Side-chain replacements in a minibinder for an Rv2179c-like exoribonuclease domain

Target sequence: MVSLLFFDCEFTDLSSSASLISAGFITQSGDSFYAELSDYEEASCNDFVKATVLPLLSSPAISTADFLSALTDWLSSRGEDFMFIADSDWDQMILTKTFVSVGMTIPKNWRFQKAPDNFASGMQRNLFNDEIAAFFLRHRDQKQHHALTDACAIRSAYLRAASGY

Starting binder sequence: NPNEKYGGYTRAEIAEKLEAAFAELTAEAEEAAEDGDPAREKYLKQRAAMAIIMHELVKDGDLTDEQYDEILRFLQ

The predicted pose of the binder on its target:
């Protein structure tokens, strides 16, 4: 059985030197994991990230190594094989870069998909995009560009698109 | 293992393709800037940055088959 895991990464910029700021993960059943990292440099953040991402940070930051350990421990009781679903290729690549930065490898039982591109139907892709917008209208107390909030939006949009309604 | 293949290519061949993609995307971004198309320039620079990240991961990382499949899709 492949377990679905929805995730979003926030990182310093869209460049080759990008580093992870925060990451949010949520299971299909709604169990969630969120972390803020201490290892990025605020000076490396572009203006958009400084204005929209950094003000939403509120948790004590942890090291990259502690983040990866906590994430893998959290997943150890939540499934055997995982399909990680994000809305951008950057999320997978930044997560991978983060593992490599401490000499680790993405586990072989982790697979990745980019939504909504993974849906063959244009209607499903439209439902996904519509639900992203609708999610933030329903959850006005939650802010776009917070990694856990964005992961929750991706979960809602994916499940709506997959169901066809 | 330098002789192991992913989608018909070795790690070294994939790294070379990523270097070529970076050069090509960088040149296209320069053309977009000269054409006064800042949205296309930004998109192409972001793809060029992705090519560099992927190149570093191929050179320095121990990647899974799925990660190589994603890189090969990017190169298409």
């Amino acid at each position: 059985m492949v377990s679905l895991l929805f995730f979003d990464c926030e990182f310093t910029d869209l460049s080759s030197s990008a580093s992870l700021i925060s990451a949010g993960f949520i299971t299909q059943s709604g169990d969630s994991f969120y972390a803020e990292l201490s290892d990025y440099e605020e000076a490396s953040c572009n203006d958009f990230v400084k204005a929209t991402v950094l003000p939403l940070l509120s948790s004590p930051a942890i090291s990259t190594a502690d983040f990866l350990s906590a994430l893998t421990d959290w997943l150890s009781s939540r499934g055997e094989d995982f399909m990680f679903i994000a809305d951008s290729d950057w999320d997978q690549m930044i997560l991978t870069k983060t593992f490599v930065s401490v000499g680790m490898t993405i586990p072989k039982n982790w697979r990745f998909q980019k939504a909504p591109d993974n849906f063959a139907s244009g209607m499903q892709r439209n439902l996904f995009n519509d639900e992203i917008a609708a999610f933030f209208l329903r959850h006005r107390d939650q802010k776009q560009h917070h990694a856990l909030t964005d992961a929750c939006a991706i979960r809602s949009a994916y499940l709506r698109a997959a169901s066809g309604y | 293992n330098p002789n192991e293949k992913y989608g018909g290519y070795t790690r070294a061949e994939i790294a070379e393709k990523l270097e070529a993609a970076f050069a090509e995307l960088t040149a296209e971004a320069e053309e977009a800037a000269e054409d006064g198309d800042p949205a296309r320039e930004k998109y192409l620079k972001q793809r060029a940055a992705m090519a560099i990240i992927m190149h570093e991961l191929v050179k320095d990382g121990d990647l899974t088959d799925e990660q190589y499949d994603e890189i090969l899709r990017f190169l298409q």

The target was a 3'-5' exoribonuclease Rv2179c-like domain-containing protein from Betaproteobacteria, or possibly one domain of it. Its site comprised a helical surface (Asp89, Trp90, Gln92, Met93, Thr96, Lys97 and Val100), loop residues Leu14 to Ser16 and Gly103 to Lys108, and strand residues Trp110 to Phe112. The 76-residue binder met it with its second and third helices and the loop between them.

All structures, and all gains, losses and ties in binding, were computed rather than measured. Each mutant was made from the running best, initially the starting binder, and compared with it.

Mutant 1. With Asp62 to Leu included, the binder was predicted to outbind the running best by a wide margin. In the binder's loop, Asp62 had rested against target Thr105. Leucine lay against target Val100 and Gly103 and made a backbone hydrogen bond to Thr105, suggesting that this patch suited a nonpolar side chain better than a charge. Among other shifts, binder Glu66 gained a salt bridge to target Arg111. This mutant became the running best.

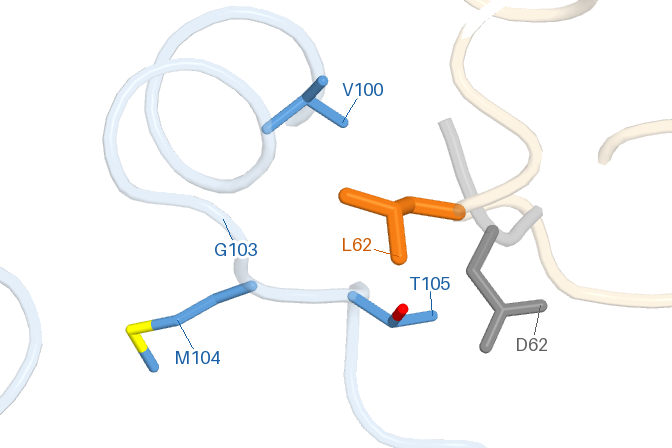
Asp62 to Leu beside target Val100, Gly103, Met104 and Thr105, with the old side chain gray, the new one orange and target residues blue. Throughout, dashed lines are the polar contacts of just the one model drawn; the text counts only contacts that most of the models share.

Mutant 2. For Ile53 to Ala, the computed verdict was a severely impaired binder. From the second helix, Ile53 had contacted target Ser16, Trp90, Met93 and Lys97, whereas the mutant could not be placed reliably. Alanine's lone methyl group probably left a gap between the target's loop and helix. Ile53 stayed.

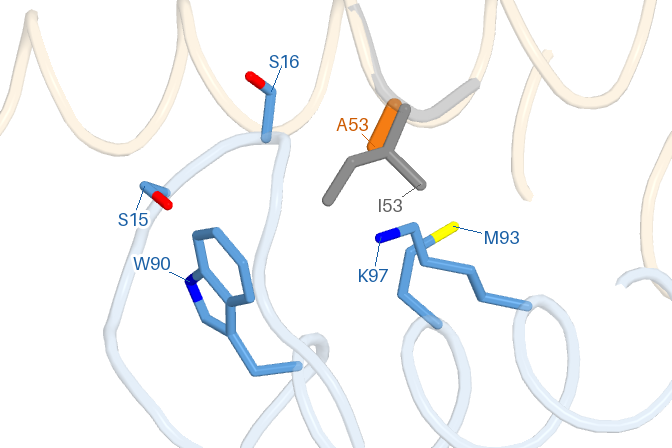
Ile53 to Ala, laid onto the earlier design's pose, near target Ser16, Trp90, Met93 and Lys97.

Mutant 3. What Met50 to Lys did was sharply reduce predicted binding. Met50, also in the second helix, had lain against target Asp89 and Trp90, and with lysine no dependable complex emerged. Lysine might in principle pair with Asp89, but the cost of partly burying its charge perhaps outweighed any attraction.

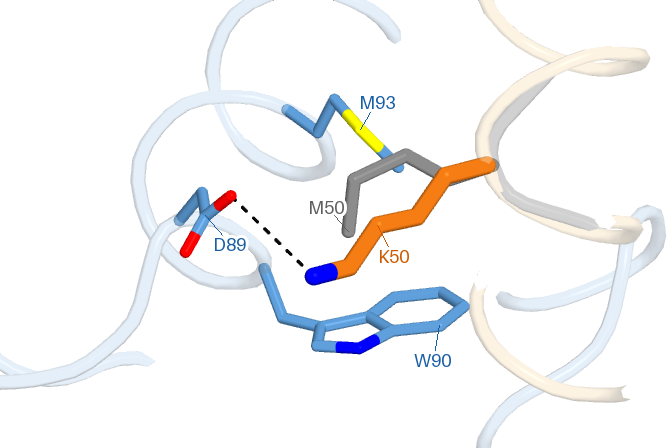
Met50 to Lys near target Asp89, Trp90 and Met93.

Mutant 4. According to the model, Met50 to Arg likely diminished binding greatly. Arginine can stack on tryptophan and pair with aspartate, yet methionine's contacts with target Trp90 and Asp89 gave way to an uncertain binding arrangement. A bulky charged tip apparently fitted poorly here.

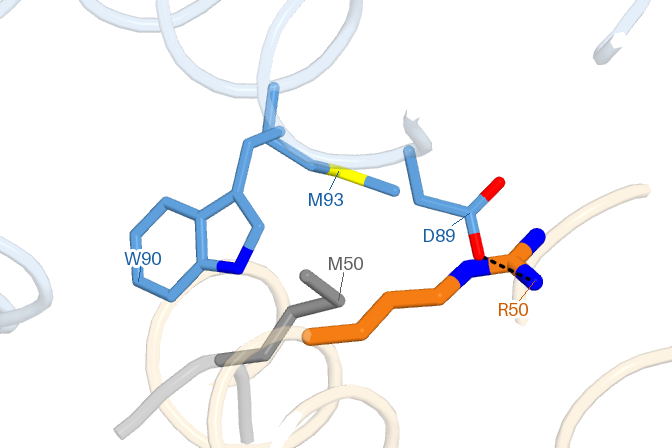
Met50 to Arg beside target Asp89, Trp90 and Met93.

Mutant 5. Introduced into the running best, Met50 to Val was a major setback for predicted binding, leaving the binder's placement unresolved. Valine is nonpolar but short, branched near the backbone and less comfortable in a helix. Reaching target Trp90 seemed to require length and shape as well as hydrophobicity.

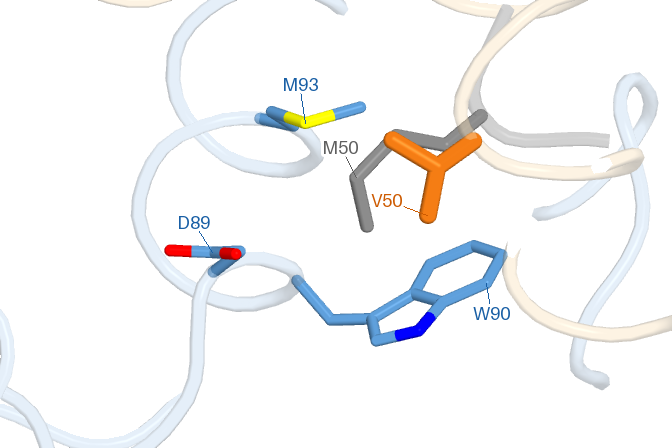
Met50 to Val with target Asp89, Trp90 and Met93.

Mutant 6. With Leu63 to Asn, the binder was expected to fall far short of the running best. This loop leucine had only grazed target Thr96 and Thr105. Asparagine contacted target Lys108, while binder Leu62 lost its hold on target Val100, Gly103 and Thr105. Leu63 may therefore have shaped the loop that presented its neighbor, and it was retained.

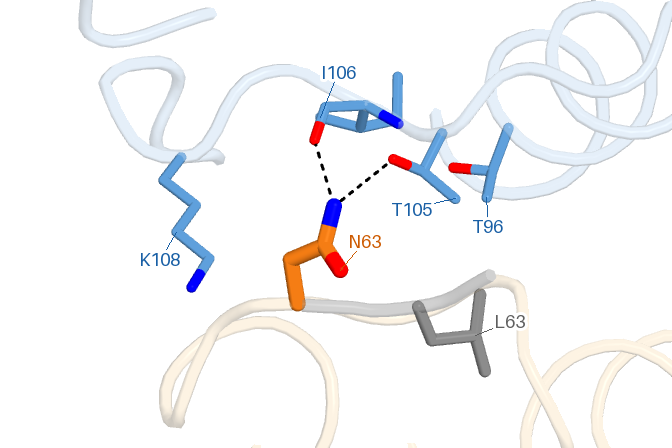
Leu63 to Asn near target Thr96, Thr105, Ile106 and Lys108.

Mutant 7. The modelled verdict on Gln46 to Leu was a much weaker binder. Gln46, in the second helix, had leaned on target Leu14, and the mutant had no well-defined position on the target. Pairing leucine with leucine looks reasonable, and the contacts did not explain the loss. Gln46 stayed.

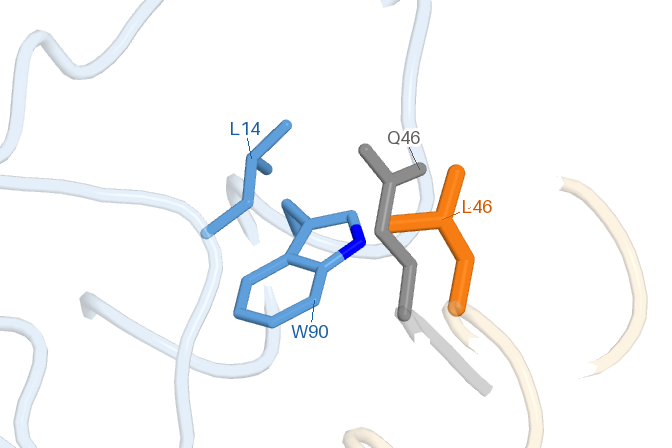
Gln46 to Leu near target Leu14 and Trp90.

Mutant 8. The effect of Leu57 to His was to cut predicted binding steeply. Leu57 had joined the binder's second helix to target Thr96 and Val100, while histidine gave no trustworthy arrangement. A flat, polar ring was probably a poor substitute for leucine's shape against these methyl-bearing side chains. Leu57 was kept.

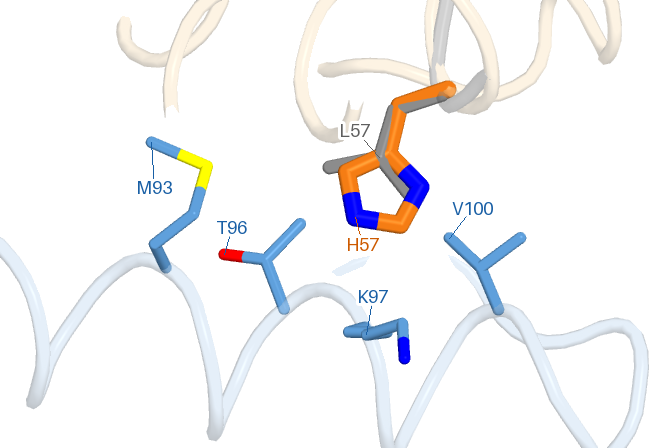
Leu57 to His, laid onto the earlier design's pose, near target Met93, Thr96, Lys97 and Val100.

Mutant 9. By the model's account, Met50 to His likely weakened binding severely. Methionine's fit against target Asp89 and Trp90 had no reliably modelled counterpart. Taken with lysine, arginine and valine, this suggested that the position needed a side chain at once long, flexible and nonpolar. Met50 remained.

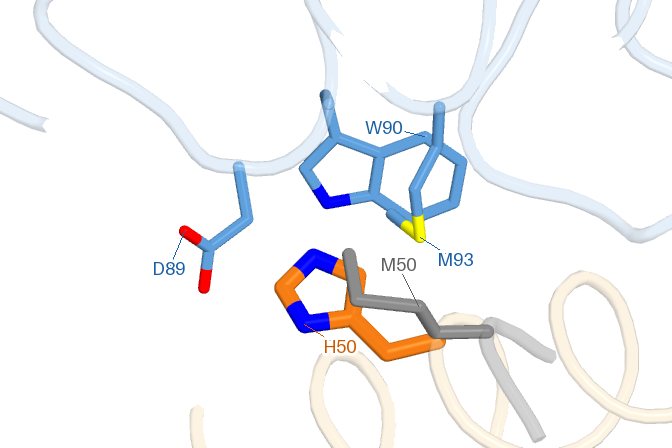
Met50 to His near target Asp89, Trp90 and Met93.

Mutant 10. Introduced into the third helix, Glu70 to Gln was a roughly neutral change for predicted binding. Glu70 had only brushed target Gln92 and Phe112. Glutamine hydrogen-bonded to Gln92, but binder Glu66 lost its salt bridge to target Arg111. Gain and loss may have cancelled, and the replacement was not carried forward.

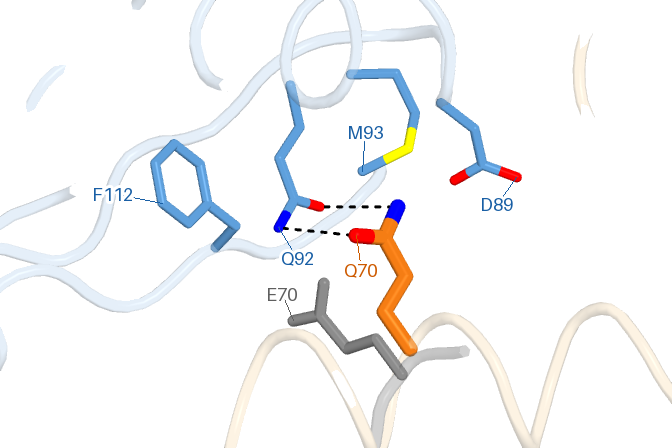
Glu70 to Gln near target Asp89, Gln92, Met93 and Phe112.

Mutant 11. Carrying Leu63 to Val, the binder was predicted to underperform the running best badly. No convincing complex was obtained, although leucine's contact with target Thr96 and Thr105 had been faint. Since both a polar and a smaller nonpolar substitute fared poorly, leucine's size and shape probably supported the binder's own loop. Leu63 stayed.

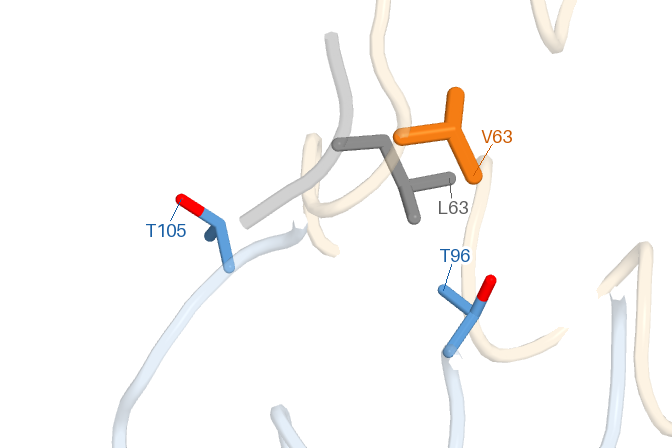
Leu63 to Val near target Thr96 and Thr105.

Mutant 12. For Ala20 to Glu, the predicted verdict was an essentially equivalent binder. Neither residue, in the first helix, made lasting contact with the target, which probably explained the tolerance. Elsewhere, binder Met50 took over from Ile53 against target Met93, and binder Leu62 lost its backbone hydrogen bond. The running best was unchanged.

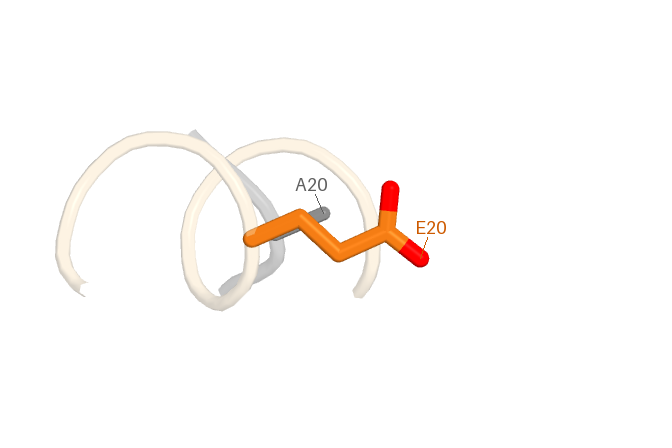
Ala20 to Glu, with no target residue close enough to be drawn.

Mutant 13. What Ala49 to Leu did was lower computed binding drastically. Ala49, in the second helix, had sat against target Ser15, and with leucine the binder's position became uncertain. The target loop probably approached too closely to admit a larger side chain. Ala49 was retained.

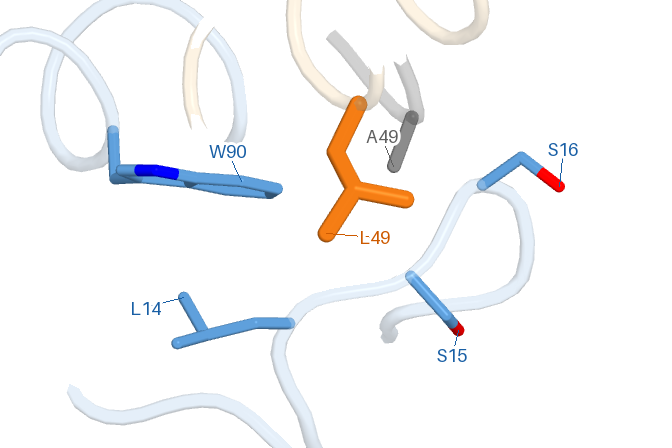
Ala49 to Leu near target Leu14, Ser15, Ser16 and Trp90.

Mutant 14. From what the model said, Asp60 to Ala likely enhanced binding greatly. At the end of the second helix, Asp60 had pressed against target Val100, which alanine hardly reached, and no contacts were gained elsewhere. The benefit plausibly came from removing a carboxylate that had to shed water beside a nonpolar group. This mutant, carrying Leu62 and Ala60, became the running best.

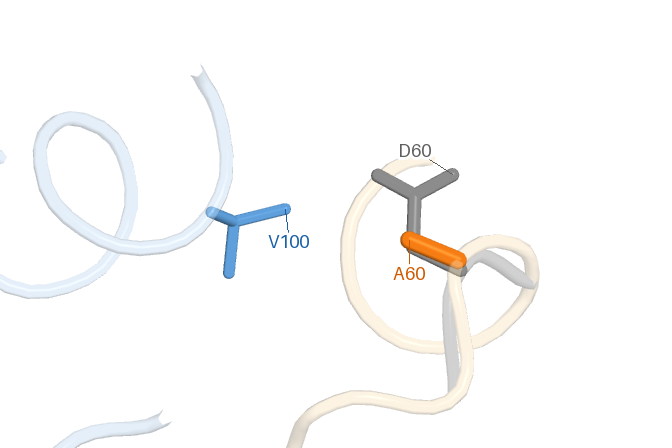
Asp60 to Ala beside target Val100.

Mutant 15. Introduced into that binder, Leu57 to Ile was a setback for predicted binding. Leucine had contacted target Thr96, Lys97 and Val100, and isoleucine kept Thr96 and Lys97 but missed Val100. Among other shifts, binder Leu62 also lost Val100, although Ala60 gained it. As with histidine, leucine's particular shape seemed to matter, and it stayed.

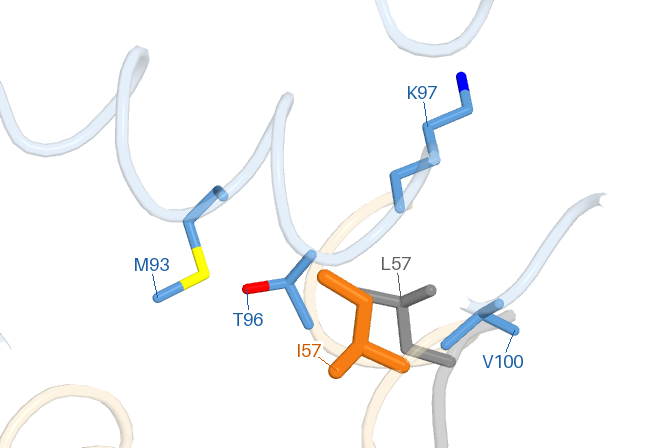
Leu57 to Ile near target Met93, Thr96, Lys97 and Val100.

Mutant 16. With Glu70 to Phe included, the binder was predicted to outbind the running best. Glu70 had only skimmed target Gln92, whereas the ring settled against Asp89, Gln92 and Met93. Nearby, binder Glu66 gained a hydrogen bond to the backbone of target Phe112, and binder Gln67 traded its hydrogen bond to target Thr96 for packing. Because glutamine had been neutral, albeit in an earlier background, added packing probably mattered more than charge removal alone. The replacement was kept.

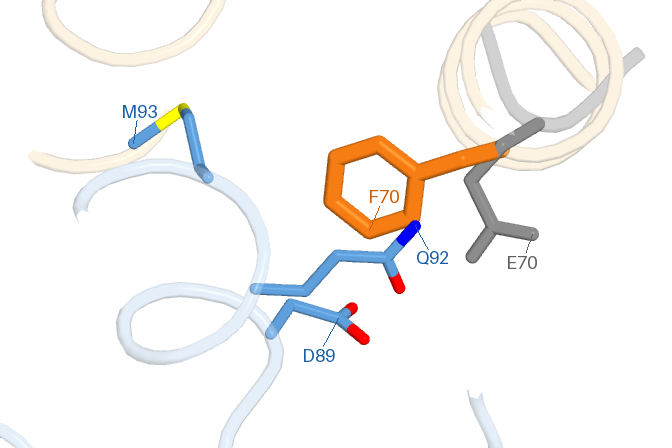
Glu70 to Phe near target Asp89, Gln92 and Met93.

The best design overall combined Asp60 to Ala, Asp62 to Leu and Glu70 to Phe. It ranked far above the starting binder in predicted binding, and its interface was modelled with confidence.

Final binder sequence: NPNEKYGGYTRAEIAEKLEAAFAELTAEAEEAAEDGDPAREKYLKQRAAMAIIMHELVKAGLLTDEQYDFILRFLQ

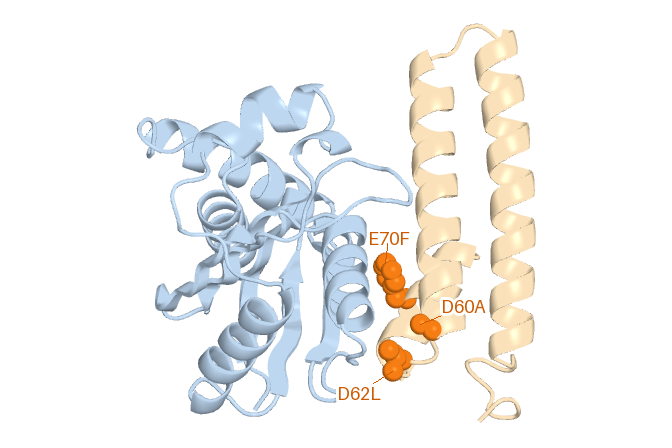
The whole final complex, with the target pale blue, the binder pale orange and side chains that differ from the start as orange spheres.

For this target, the predictions favored a closely fitted nonpolar face on the binder's second helix: flexible Met50 and bulky Ile53 against target Trp90 and Met93, and Leu57 against target Thr96, Lys97 and Val100. Beside the target's Leu14 to Ser16 loop, they favored keeping binder Gln46 and a small Ala49. Around target Val100 they preferred Ala60 and Leu62 to aspartates, with binder Leu63 probably supporting the loop. On the third helix, they favored an aromatic Phe70 against target Asp89, Gln92 and Met93, while binder Glu66, never itself replaced, paired with target Arg111.

The predictions argued against acidic side chains beside target Val100, charged or polar groups at binder position 50, shrinking position 53 or 63, and enlarging position 49. Hydrophobicity alone was no guide, since Leu46, Val50, Ile57 and Val63 each lowered predicted binding.